# Side-chain swaps in a nanobody against a GNAT family N-acetyltransferase

The target is a GNAT family N-acetyltransferase.

Target sequence: MALIFSLLDGRRHDRSNFSCGVLALDDYLQKRASQHQRDGIATTHILLDESQPTCILGYCSLSAAHLYLHELSENDRKRLPGYPVPAMRMGRLAVSTAEQKKGYGQLLLGHAVNMALSVRNTMGVRVLIVDAKDARAAAFYEEYGFRQTASEALTLYLPISNS

Starting nanobody, numbered sequentially along the chain: EVQLVESGGGLVKPGGSLRLSCAASGFSLDLLINAWFRQAPGKEREFVSAINLLGRTFYVDSVKGRFTISRDNAKNSLYLQMNSLRAEDTAVYYCAAGMGVSYREEKFKYWGQGTLVTVSS

Predicted structure:
């Protein structure tokens, strides 16, 4: 067993049997994710086991974004310019119900952080933004160091820095 | 199967050195924060050292300057070089991987079984 990440490929990955317990996230993967990827709206990154490469264990969606400076805490906006902060957004994170409670949510989040760090070498990315569907999801992100934006309790950010 | 396996523990005299290894399988270590924890007899498990996704390292004050954490991504392995060992370093050492702000053990999802280090004359 070797867990790896791949970009969604509708010819290789079985989207139709994926279920994470949240219908909107299942529906996105099945109906919109490939189109959004082709159209440059968001990329869909899937977690899979190399020994079963068609089986999607989980996924996250990544896109370019920005965050208004006032959404950051006073300490986090210190020394930043006065225009919107460049960001990467992880708009969706889902783990198959059969694969939950195995730490795969942490692996997906780690992948998103690594992608933000990698892209930062090519273009500005100051924070990783997440959209929590409810308070439980927000609490999950807060456990990993995400902070609430000033105007939206369910929109959170993580500073991407060497410090 | 996701697995972390420690090795390199043993008996060493005060002032001596040991190098602990942690081999990861089933996932890449650089996806998560990697850490060493230790548990002395009769004590709670405590944080020793961590290396984050950027390669930045952190240490509890009692081991700074004596212990060095490192990661070899090609071998998918985490290391702890322990120098100038003291009796108080006697513990079971655990490799862990996870995400978190405070390096508290509940933030780490994956754990090894531990390797015993005994520092004794």

All structures and binding outcomes here come from computation, and none has been measured.

## L31D

Replacing Leu31 in the binder's CDR1 with aspartate is expected to give a weaker binder, so the starting design remains the baseline. The leucine rests against target Phe5, Leu107 and His111, whereas aspartate hydrogen-bonds to target Asn114. That bond probably cannot repay the cost of putting a charge beside a largely nonpolar patch.

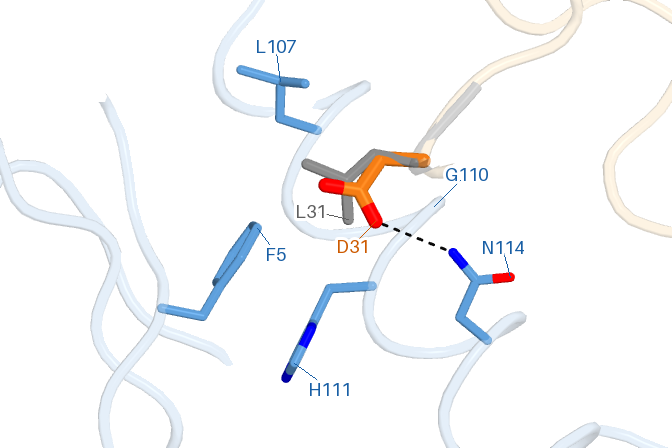
L31D beside target Phe5, Leu107, His111 and Asn114, with the old side chain gray, the new one orange and target residues blue. Each close-up shows one of several predicted models, with close polar atoms joined by dashes; the discussion ignores those that don't recur across predictions.

## Y110Q

The CDR3 mutant Y110Q is expected to be a weaker binder than the baseline. Binder Tyr110 hydrogen-bonds to the backbone of target Lys102, a loop residue that glutamine only grazes. Although glutamine can form hydrogen bonds, it may lack the reach and rigidity to make this one.

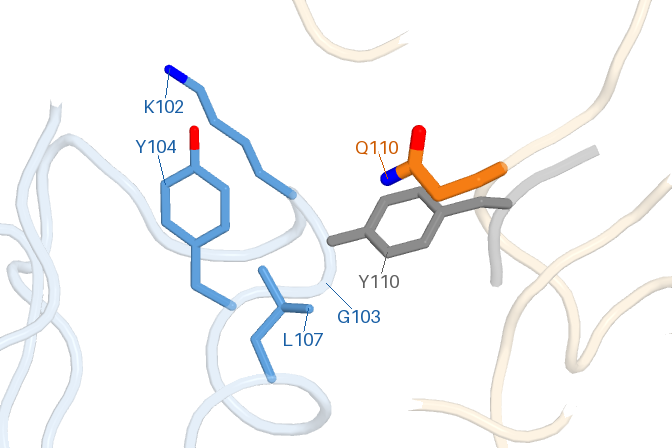
Y110Q with target Lys102, Gly103, Tyr104 and Leu107.

## K107E

With glutamate in place of Lys107 in CDR3, the nanobody is expected to be a far weaker binder. The lysine's backbone hydrogen-bonds to target Gln106, but the mutant cannot be placed reliably on the target. Repulsion from nearby target Glu143 is a plausible cause, though there are no dependable new contacts to confirm it.

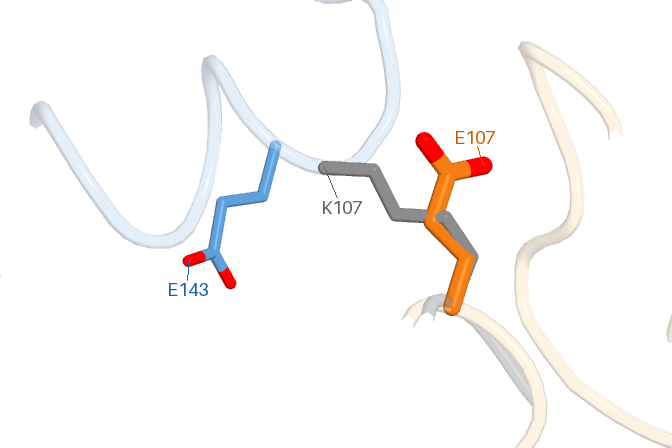
K107E laid onto the baseline's pose, near target Glu143.

## L53M

A weaker binder is expected from L53M in CDR2. Binder Leu53 lies against Gly110 and Val113 on a target helix, and methionine keeps only the valine contact. Both side chains are hydrophobic, which suggests that the branched leucine better covers the shallow surface over the glycine.

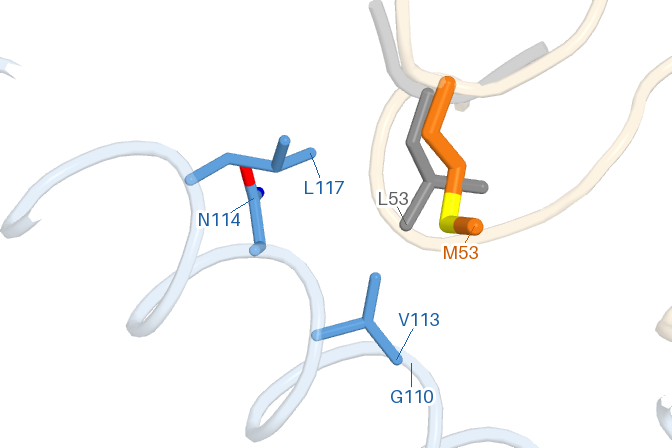
L53M with target Gly110, Val113, Asn114 and Leu117.

## K109P

The CDR3 swap K109P is expected to make a far stronger binder, and this mutant becomes the baseline. Binder Lys109 lies against target Lys102 and Gly103, while proline sits against Gly103 and Gln106. Elsewhere in CDR3, Met99 gains a backbone hydrogen bond to target Gln106 and contact with target Gly110. Proline restricts the backbone, so it may hold the loop in a shape that seats other residues better.

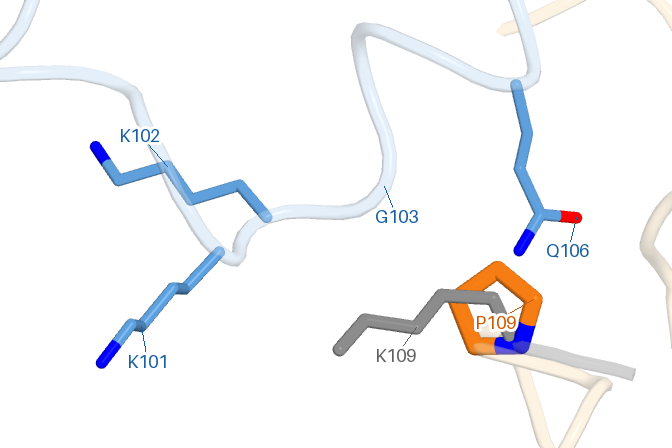
K109P with target Lys101, Lys102, Gly103 and Gln106.

## F27W

Enlarging CDR1's Phe27 to tryptophan yields what is expected to be a much weaker binder. In the current baseline, the phenylalanine only brushes target Leu3 and Leu107, and the mutant has no trustworthy bound arrangement. Such light contacts do not explain the loss, though the larger ring might crowd the interface or distort CDR1.

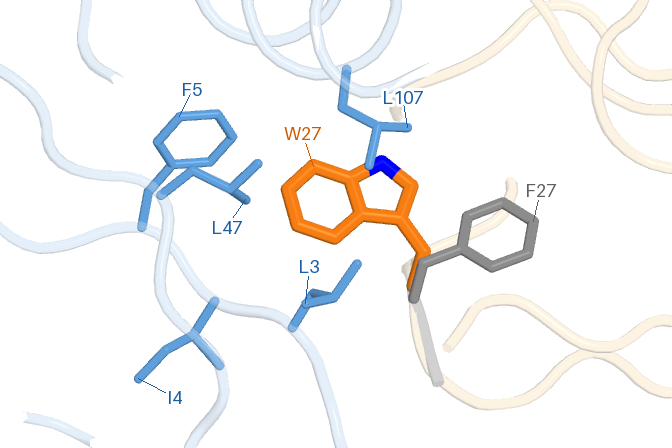
F27W among target Leu3, Ile4, Phe5, Leu47 and Leu107.

## S102R

S102R, in CDR3, is expected to be a stronger binder, and the swap joins K109P in the baseline. Binder Ser102 scarcely reaches target Glu143, whereas arginine forms a salt bridge with it. The longer, positively charged side chain probably helps by spanning the gap to this acidic helix residue.

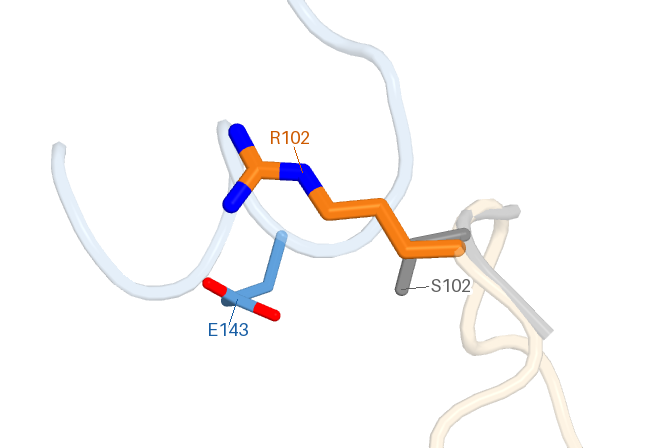
S102R with target Glu143.

## L32G

Removing the side chain of Leu32 in CDR1 is expected to leave a far weaker binder. The leucine nestles against target Gln106 and Leu107, and with glycine the modelled complex becomes uncertain. Lost nonpolar contact and a looser backbone could both contribute.

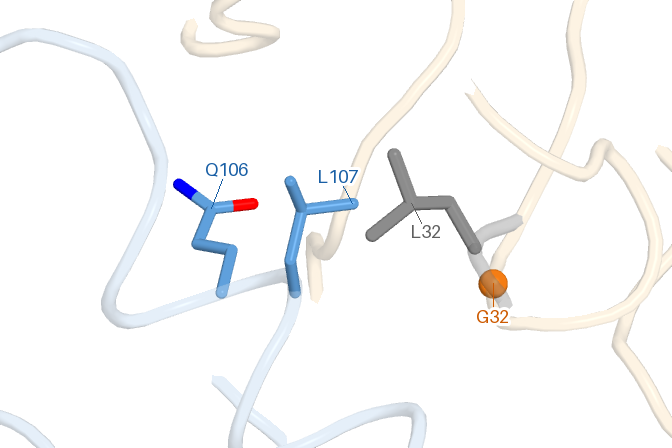
L32G superimposed on the baseline's pose, with target Gln106 and Leu107.

## D30S

The CDR1 mutant D30S is expected to bind about as well as the baseline, which keeps Asp30. Aspartate and serine both hydrogen-bond to target Asn114 through their backbone, which likely explains why the exchange matters little.

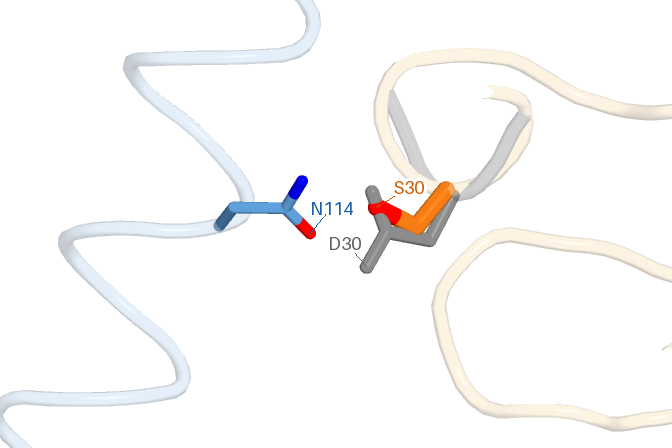
D30S with target Asn114.

## R56N

Predicted binding is essentially unchanged by R56N in CDR2, and the swap is not carried forward. Arginine and asparagine each make only glancing contact with Ser163 at the end of the target chain, so neither seems to contribute much.

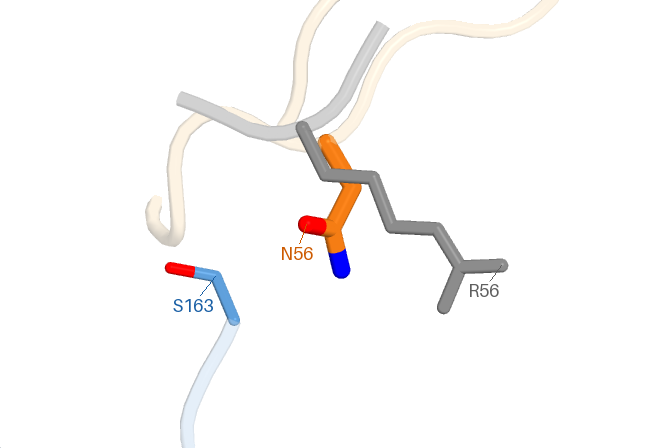
R56N with target Ser163.

## L32P

Proline in place of binder Leu32 is expected to produce a much weaker binder. The mutant has no reliable placement to compare with leucine's fit against target Gln106 and Leu107. Since flexible glycine and rigid proline both fare badly, loss of the leucine side chain is the simplest shared explanation, although either could also disturb the loop.

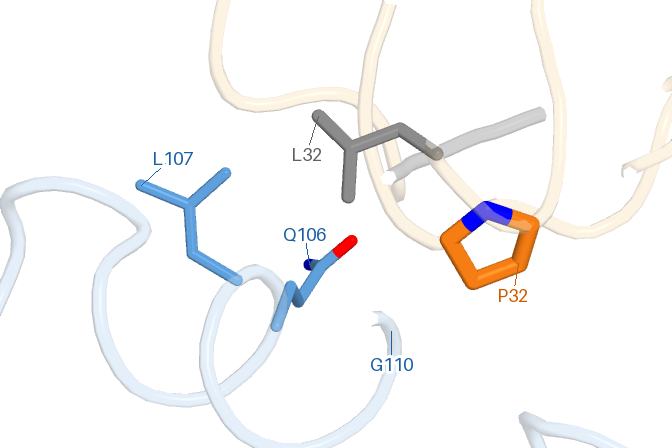
L32P laid onto the baseline's pose, with target Gln106, Leu107 and Gly110.

## V101I

V101I, in CDR3, is expected to be neither a stronger nor a weaker binder, and Val101 stays. Both side chains rest on target Tyr144 and Gly145. The extra carbon apparently fits without finding anything useful to touch.

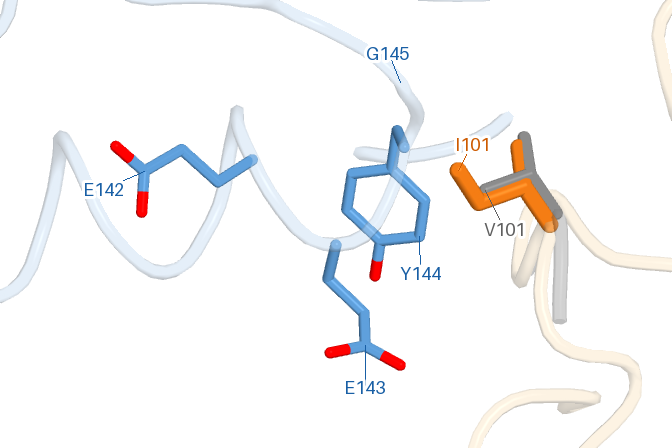
V101I with target Glu142, Glu143, Tyr144 and Gly145.

## G26L

Swapping CDR1's Gly26 for leucine is expected to give a weaker binder. The backbone-to-backbone hydrogen bond with target Leu3 persists, and leucine adds contact with target Met1 and Leu3. Binder Phe27 also settles against target Leu107, while binder Tyr110 gains a hydrogen bond to the backbone of target Gly103 but loses its packing against target Lys102. These changes, mostly gains, do not explain the result; perhaps the loop prefers a backbone shape that glycine adopts more easily.

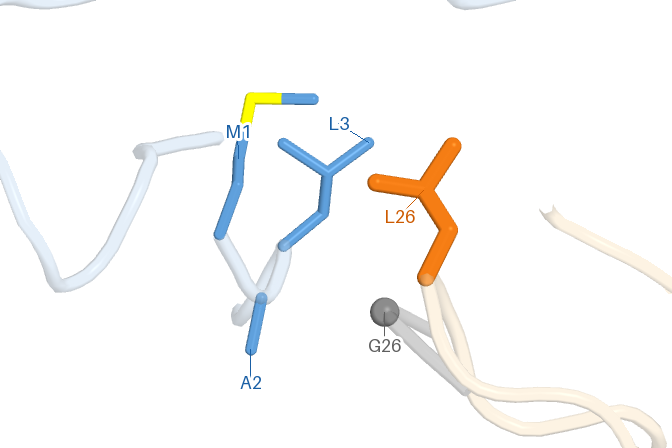
G26L with target Met1, Ala2 and Leu3.

## R104S

With serine replacing Arg104 in CDR3, a weaker binder is expected. The arginine forms a salt bridge with target Glu143, whereas serine makes no lasting contact, and binder Val101 also loses its packing against target Gly145. Binder Arg102 thus does not appear to make this neighbouring charge redundant.

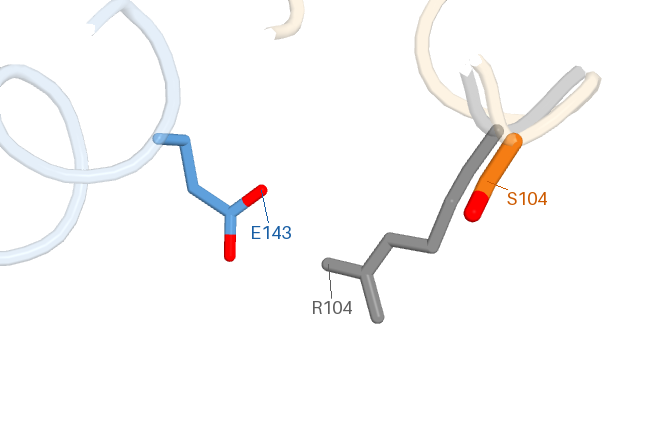
R104S with target Glu143.

## G26W

The CDR1 mutant G26W is expected to be a far weaker binder than the baseline. Tryptophan keeps the backbone hydrogen bond with target Leu3 and leans on target Met1, but binder Arg102 loses its salt bridge to target Glu143. As with leucine, a side chain here may strain the loop, and the bulkier ring may shift the nanobody enough to affect CDR3.

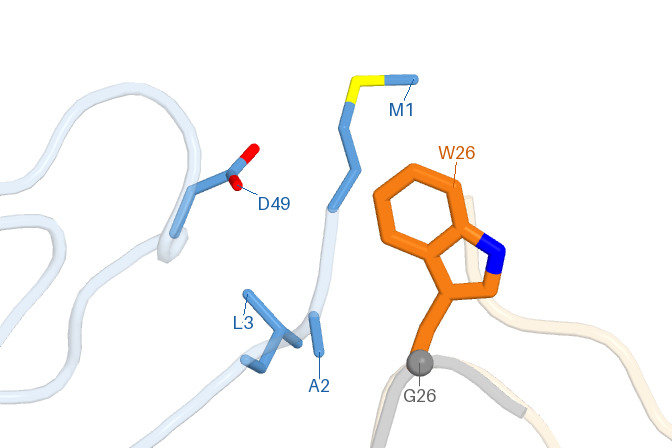
G26W with target Met1, Ala2, Leu3 and Asp49.

## K109P+S102R

The best design overall is K109P+S102R. Its interface is predicted with confidence, and it is expected to be a far stronger binder than the starting nanobody.

Final sequence: EVQLVESGGGLVKPGGSLRLSCAASGFSLDLLINAWFRQAPGKEREFVSAINLLGRTFYVDSVKGRFTISRDNAKNSLYLQMNSLRAEDTAVYYCAAGMGVRYREEKFPYWGQGTLVTVSS

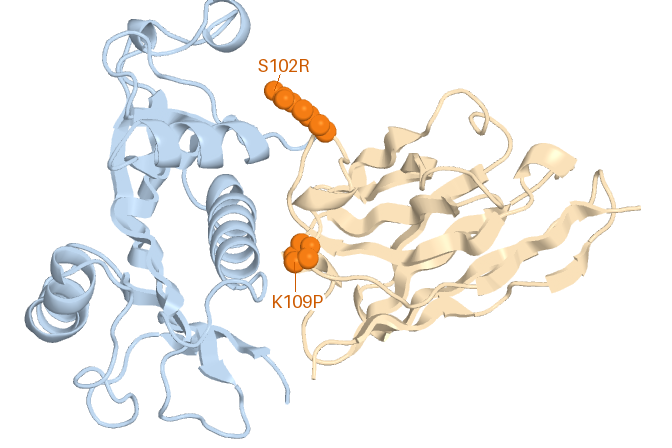
The whole K109P+S102R complex, with the target pale blue, the binder pale orange and the changed side chains as orange spheres.

The predictions favor a binder that covers the target helix from Gln106 to Leu117 with well-fitted hydrophobic side chains, notably leucines at binder positions 31, 32 and 53. Binder Leu54 and Met99 also lie on this helix, though no swap tests them. In CDR3, the favored residues are proline at 109, tyrosine at 110 to reach the backbone of target Lys102, and arginines at 102 and 104 to pair with target Glu143. Valine and isoleucine serve about equally at binder position 101, while serine at 30 and asparagine at 56 are tolerated.

The changes to avoid in the binder, by the same predictions, are negative charge at 31 or 107, glycine or proline at 32, methionine at 53, and added bulk at Gly26 or Phe27.